Designing a minibinder against an HPt domain-containing protein

The starting design was a helical minibinder of 92 residues, modelled against an HPt domain-containing protein from a Crocinitomicaceae bacterium. Every structure and outcome described here was computed, and none was measured.

Target sequence: MSGNDQEFINEFLQLFIKNNREYLKEMNQAFELKNWAQVKFCAHKIKPSIMVIHAEALNQPILDLNEFAGKQENLEKIPSLMGLLNTKLPVIFNALKDEIK

Starting binder sequence: MEELFEELLEALAEMYPEDDAEEVKEDVRESMNNAKSPRLKNYYSQFLDFLNSEEGFTKDRFMRFFSTKDALDVMIAFAEAIDRVYKRVGLN

The two are predicted to dock like this:
């Protein structure tokens, strides 16, 4: 891969990680404020990234989080869903950041 | 590569038949606007054009798009990075 191709791939990875970190941060802030509409929005924005990286253990949790926040049902289950995302996603994003050359 | 390609097809198919199709296009447009280099902006612009086509989502369309240089480079590099991440942190 040429130096120009590496810079292109680096920027792609940087933007992918940045966007998802920002949505996770916003989702945590929304959760603390019990802003369920914003939790739903952030979960929806993260969902495609979970699918693309094949974090299969997070597929159903992100769908549940989007549904529960959106319908404002099963809200007592949201803290554990947030906990799972906050445990798994930063590890994945940090590992992806290490692939940037 | 065929594994990542099939996985990308599944992810896109899950996003597209439903109420969220316009939201996916807006996500791609946002990425295009936030990209700093002309090359990455162009990649997202081409991806947005691919998403806006009325031809539908077939394997042949995906293969044609991801055979273009920039899309192929992203797919390969992302797949390799994801594979290495899986080996380090055990994603499943």
């Amino acid at each position: 891969m040429s130096g120009n191709d590496q810079e292109f791939i680096n920027e792609f990875l940087q933007l992918f990680i940045k966007n998802n970190r920002e949505y996770l941060k916003e989702m945590n802030q929304a959760f603390e404020l019990k802003n369920w509409a914003q939790v739903k929005f952030c979960a929806h924005k993260i969902k495609p990234s979970i699918m693309v990286i094949h974090a299969e253990a997070l597929n159903q949790p992100i769908l549940d989080l989007n549904e529960f926040a959106g319908k404002q049902e099963n809200l007592e289950k949201i803290p554990s869903l947030m906990g799972l995302l906050n445990t798994k996603l930063p590890v994945i994003f940090n590992a992806l950041k290490d692939e940037i050359k | 590569m065929e594994e990542l390609f099939e996985e990308l097809l599944e992810a896109l198919a899950e996003m597209y038949p439903e109420d969220d199709a316009e939201e996916v296009k807006e996500d791609v447009r946002e990425s295009m606007n936030n990209a700093k280099s002309p090359r990455l902006k162009n990649y997202y612009s081409q991806f947005l054009d691919f998403l806006n086509s009325e031809e539908g989502f077939t394997k042949d369309r995906f293969m044609r798009f991801f055979s273009t240089k920039d899309a192929l480079d992203v797919m390969i590099a992302f797949a390799e990075a994801i594979d290495r991440v899986y080996k380090r942190v055990g994603l499943n």

The binder's third and fifth helices lay against a hydrophobic patch built around target F8, I9 and F12. The fifth helix ran on past target I53 and H54 to reach target A95 and E99. The first helix covered target P48, M51 and V52, while the second offered acidic side chains to target H44 and K45. All mutations were made in the binder, and each trial was built on the running best and compared with it.

1. Y86R was predicted to be helpful. Near the end of the fifth helix, the tyrosine had rested on target H54 and hydrogen-bonded to the backbone of target I53 and H54. Arginine kept the contact and the bond with H54, while binder D20 slipped away from target H44. Arginine is a good donor to backbone carbonyls, but these contacts did not explain the gain. Y86R entered the running best.

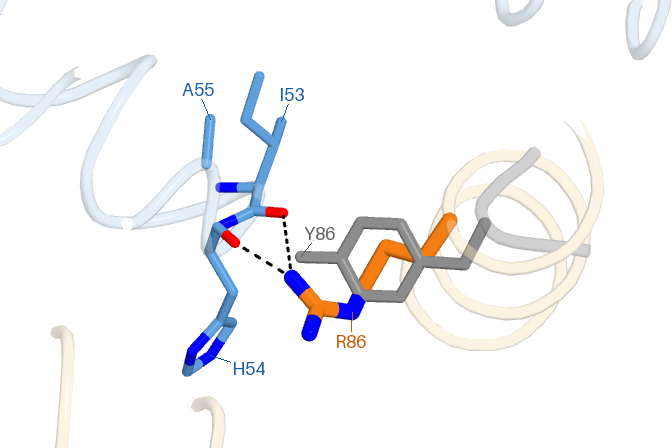
Y86R beside target I53, H54 and A55, with the old side chain gray, the new one orange and the target's residues blue. Throughout, dashed lines are the polar contacts of just the one model drawn; the text follows the consensus of the predictions, so the two can differ.

2. D70L+V74L gave a poorer predicted binder. Both fifth-helix positions still touched target F8, and L74 added target I9 to valine's contact with F12. However, binder Y43 left target F12, and binder K69 lost its salt bridge to target D5. The extra bulk may have disturbed neighbouring side chains, though neither leucine could be blamed individually.

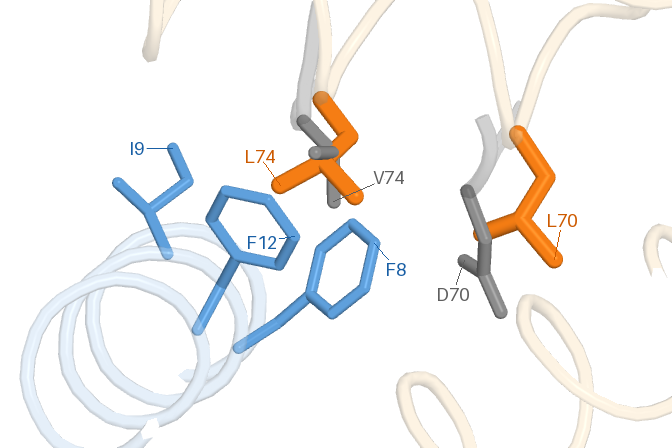
D70L and V74L with target F8, I9 and F12.

3. With R39L+R88L, predicted affinity fell sharply. R39, in the third helix, had lain against target F8 and paired with target D5. R88, in the fifth, had paired with target E99 and bonded to the backbone of target A95. Leucine can make neither salt bridges nor side-chain hydrogen bonds, and the variant could not be placed reliably. At least one arginine probably served as an anchor.

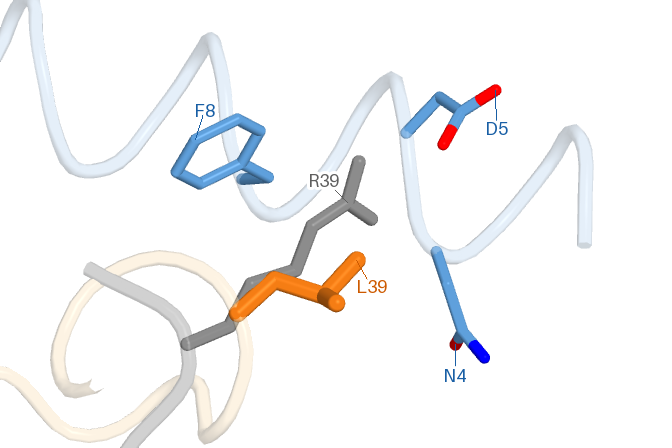
R39L with target N4, D5 and F8.

4. L40D was a large predicted loss. This third-helix leucine had nestled among target F8, E11 and F12, and without it no dependable binding arrangement emerged. Aspartate presumably fitted badly because it brought a negative charge against aromatic rings and next to a glutamate.

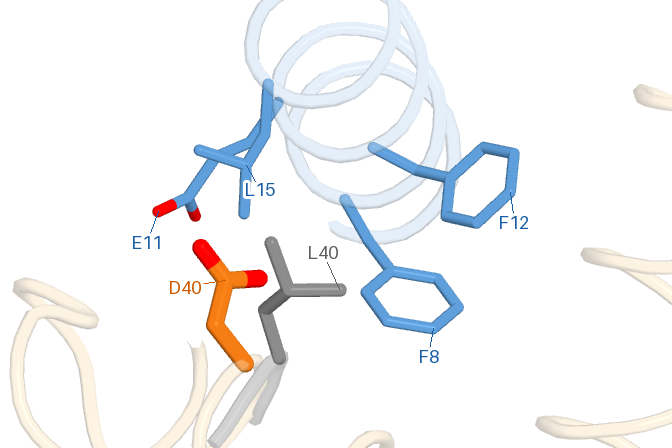
L40D, laid onto the earlier design's pose, with target F8, E11, F12 and L15.

5. E7I+R88Q scored below the running best. In the first helix, isoleucine leaned on target H54, which the glutamate had only grazed. Q88 gave up the salt bridge to target E99 and the bond to target A95, merely brushing A95 and D98. Losing those polar links was the likelier cause, although the mutations were not separated.

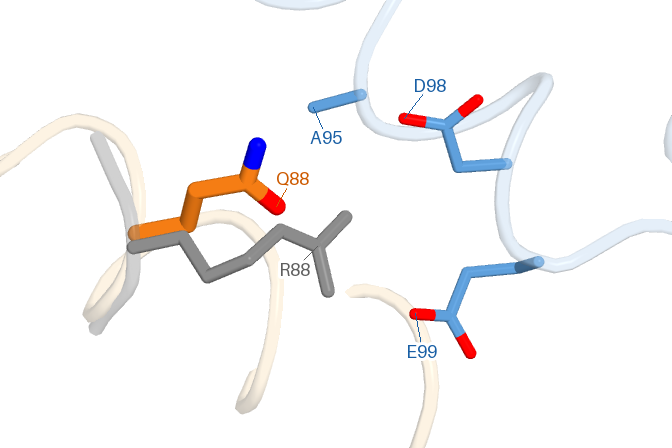
R88Q with target A95, D98 and E99.

6. E23K was predicted to be harmful. The second-helix glutamate had hydrogen-bonded to target H44, whereas lysine lay against target F41, and binder D20 returned to H44. With target K45 also nearby, this region probably suited an acid better than another positive charge.

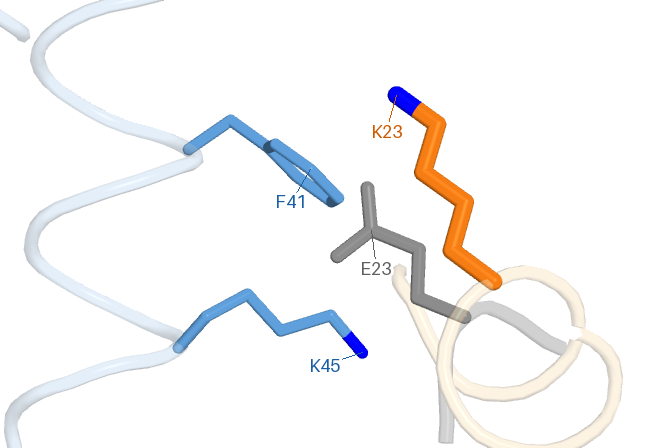
E23K near target F41 and K45, with the old binder laid onto the new pose.

7. A77V scored far below the running best. Alanine had touched target I9 from the fifth helix, and valine kept that contact while also reaching target M1. The contacts therefore offered no explanation. Valine branches close to the backbone, which may have been awkward in this helix.

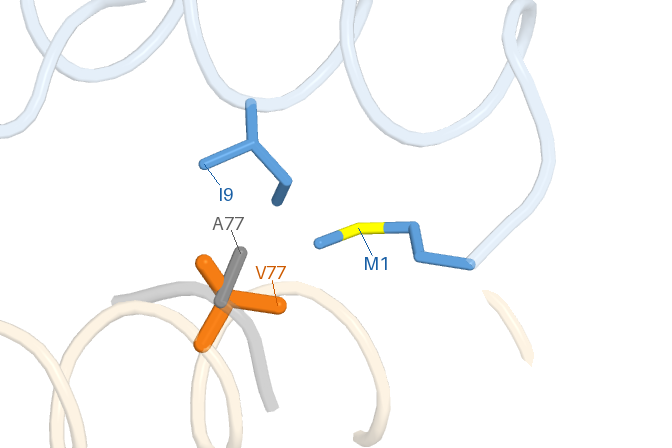
A77V with target M1 and I9.

8. Predicted affinity dropped steeply with D70N. Aspartate had rested against target F8, but the similarly sized asparagine held no lasting contact with the target. Binder K69 also lost its salt bridge to target D5, although binder D20 gained a hydrogen bond to target H44. The charge at 70 may have helped organize this end of the fifth helix.

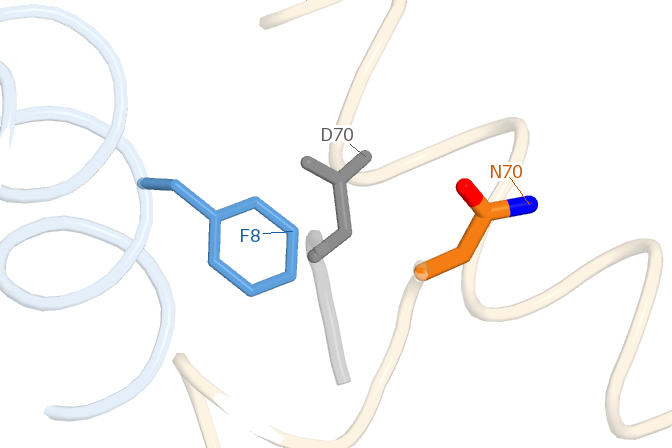
D70N next to target F8.

9. D70E was also a much poorer predicted binder. Glutamate kept the charge but lost touch with target F8. The K69 bridge to target D5 disappeared again, as did the contact of binder Y43 with target F12. Taken with the asparagine and leucine variants, this suggested that position 70 needed both aspartate's charge and its short reach.

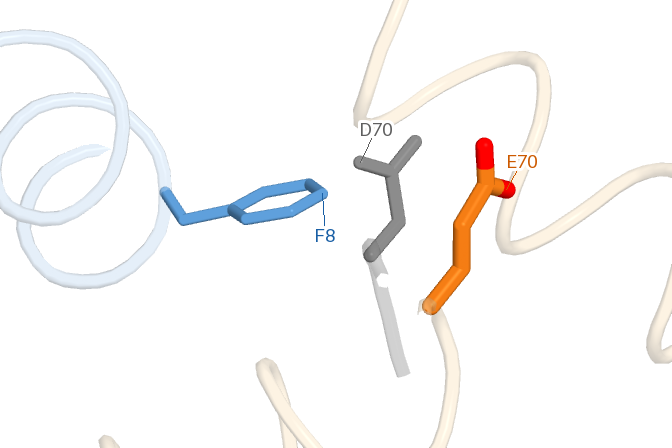
D70E next to target F8.

10. V74L+A77L brought a predicted gain. L74 covered target F8 and F12 as valine had, while L77 extended from target I9 to M1 and D5. Leucine suits helices and branches farther out than valine, so it may have filled this space more comfortably, though the credit belonged to the pair. The K69 bridge to target D5 and the Y43 contact with target F12 vanished here too, so losing them could not by itself explain the earlier setbacks. Both leucines were carried forward.

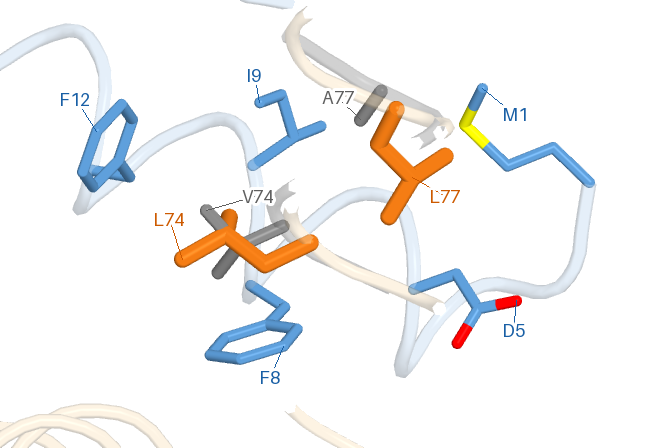
V74L and A77L with target M1, D5, F8, I9 and F12.

11. L40V+V89A was predicted to be very harmful. V40 still met target F8 and E11 but no longer reached F12, and A89, at the end of the fifth helix, lost target V91. Binder D70 also left target F8, and binder E23 lost a salt bridge to target K45. Shortening both side chains probably loosened the hydrophobic fit in separate parts of the interface.

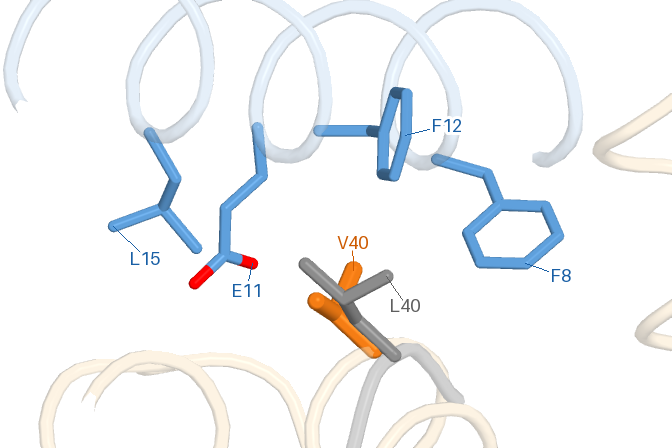
L40V with target F8, E11, F12 and L15.

12. Y43F+L77A lowered predicted affinity. In the third helix, phenylalanine met target F8 just as tyrosine had. Alanine at 77 kept target I9 but surrendered M1 and D5. That pointed toward the value of leucine's reach, although the missing tyrosine hydroxyl could also have mattered.

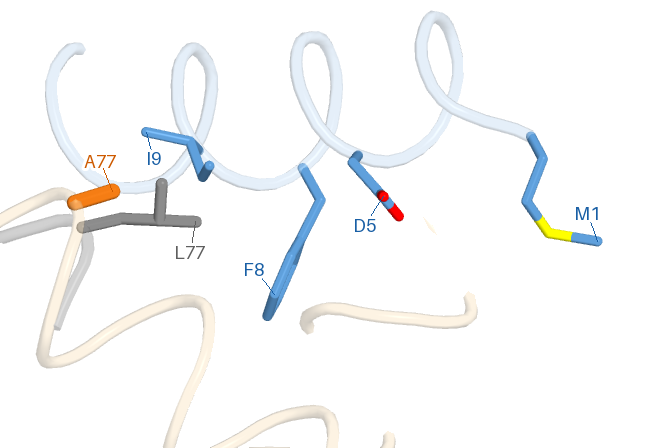
L77A with target M1, D5, F8 and I9.

13. A81V was predicted to be harmless, with no real gain. The fifth-helix alanine had touched target E99. Valine added target I9 and L13, and binder F78 also reached I9. There seemed to be room here, but more contact did not improve the prediction, and alanine stayed.

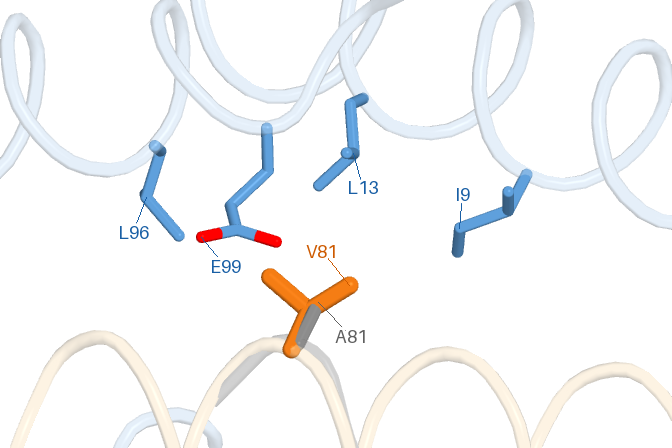
A81V with target I9, L13, L96 and E99.

14. L77Q+R88K came out as a predicted loss. Glutamine touched target I9 but lost M1 and D5, while binder L74 picked up I9. Lysine paired with target D98, abandoning arginine's links to target E99 and A95. Either a polar group at 77 or the loss of arginine's branched, hydrogen-bonding tip could have been responsible.

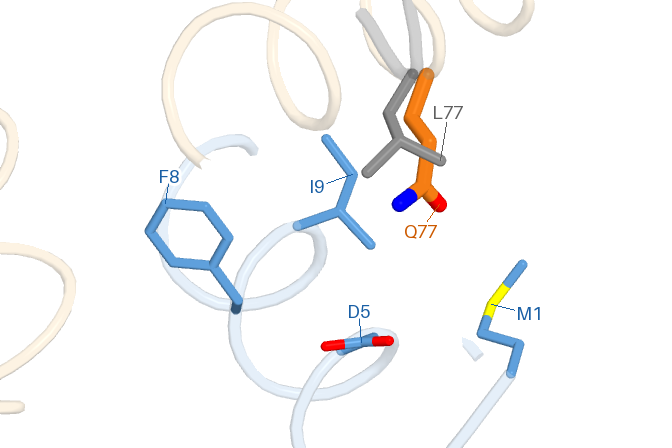
L77Q with target M1, D5, F8 and I9.

15. D20N+R86N scored about level with the running best. The loop residue D20 had only skimmed target H44, but R86 had bonded to the backbone of target I53 and H54 in this model. Neither asparagine held a persistent contact, while binder V89 gained target A95. Arginine's bonds thus appeared dispensable, and the pair was not adopted.

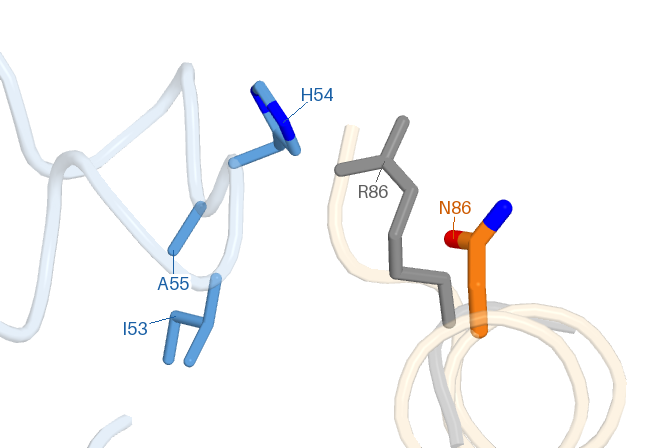
R86N with target I53, H54 and A55.

16. R86I left predicted affinity essentially unchanged. Isoleucine rested on target H54 without any backbone hydrogen bonds. Since chemically different residues did about equally well at 86, the earlier gain may have owed more to removing tyrosine than to adding arginine. R86 was retained.

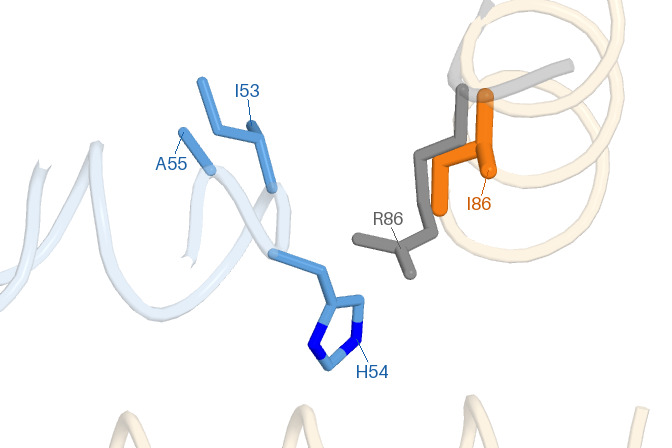
R86I with target I53, H54 and A55.

17. E7R+S37Y made a better predicted binder. Where glutamate had simply touched target H54, R7 also lay along target M51 and V52 and hydrogen-bonded to their backbone. Carbonyls near a helix end are natural partners for arginine. In the loop before the third helix, Y37 gave up serine's side-chain bond to target E11 but kept the backbone bond. Its ring spread over target E7, F8 and E11, and it hydrogen-bonded to target N4.

The first helix gained contacts too: binder L4 with target V52, binder A11 with target P48, and a salt bridge from binder E14 to target K47. Either mutation could have driven the gain, and both joined the running best.

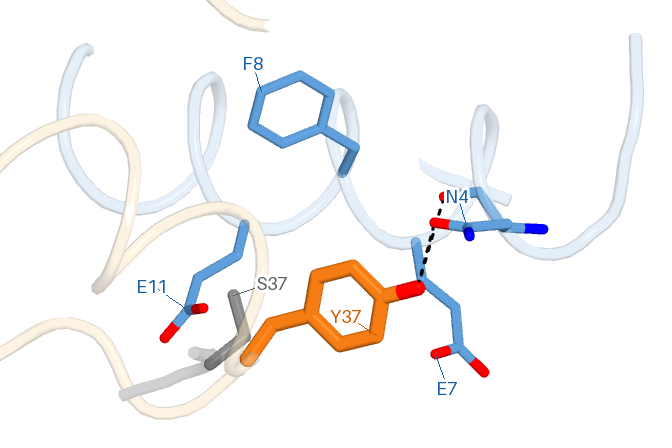
S37Y with target N4, E7, F8 and E11.

18. S31N was predicted to be neutral. The second-helix serine had scarcely reached target L15 and N19, whereas asparagine hydrogen-bonded to N19. Meanwhile binder E18 and D19 lost their hold on target H44, perhaps offsetting that bond. Serine remained.

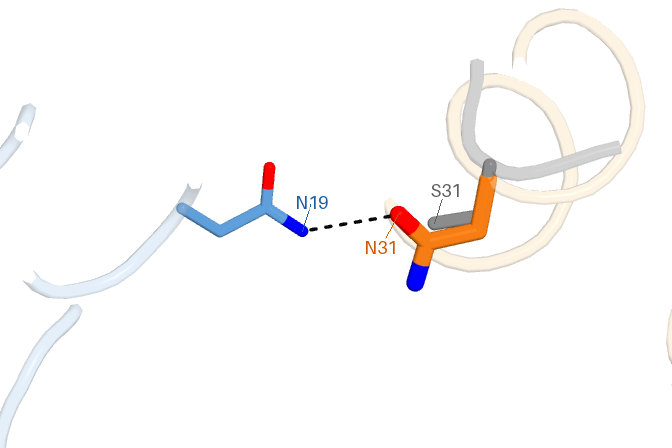
S31N with target N19.

19. Y44F+V89L caused a steep fall in predicted affinity. Y44, in the third helix, had only lightly met target F12 and L15, and V89 had sat against target V91. The variant yielded no trustworthy model of the complex, so its contacts could not explain the loss. The tyrosine hydroxyl may have supported the binder's fold, or leucine may have fitted poorly at 89.

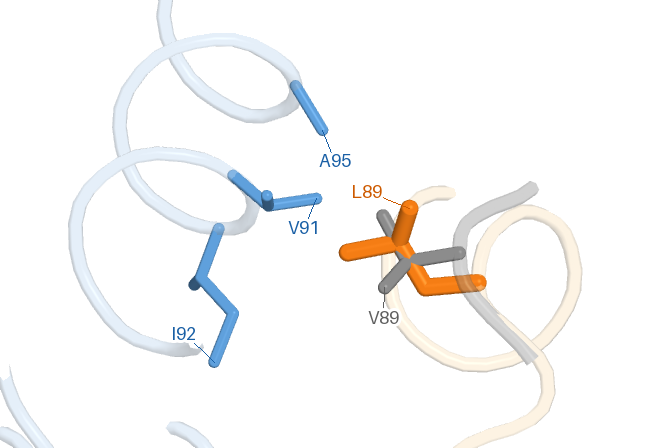
V89L with target V91, I92 and A95.

The overall best was the design from trial 17, carrying E7R+S37Y+V74L+A77L+Y86R. It was a far better predicted binder than the start, and its interface was modelled with confidence.

Final binder sequence: MEELFERLLEALAEMYPEDDAEEVKEDVRESMNNAKYPRLKNYYSQFLDFLNSEEGFTKDRFMRFFSTKDALDLMILFAEAIDRVRKRVGLN

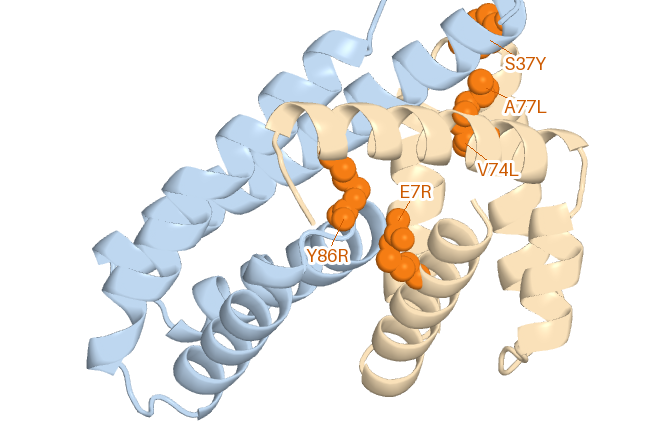
The whole final complex, with the target pale blue, the binder pale orange and the side chains that differ from the start as orange spheres.

The predictions favored a hydrophobic centre over target F8, I9 and F12, supplied by binder L40, L74 and L77 alongside the untested F78. Around it, they favored long side chains that combine surface contact with hydrogen bonding: binder R7 at target M51 and V52, and binder Y37 near target N4 and F8. They also favored complementary charges, with binder R39 facing target D5, binder R88 facing target E99, and an acid at 23 facing target H44 and K45. Apart from L40 and E23, the support for these choices came from paired mutations.

Binder positions 31, 81 and 86 tolerated some variation, whereas 70 did best as aspartate. The clearest things to avoid were aspartate at 40, lysine at 23 and valine at 77. Every variant that replaced R88 or V89 also scored lower, though always with a second mutation present. Throughout, the predictions seemed to reward a side chain's fit to its site more than added contact alone.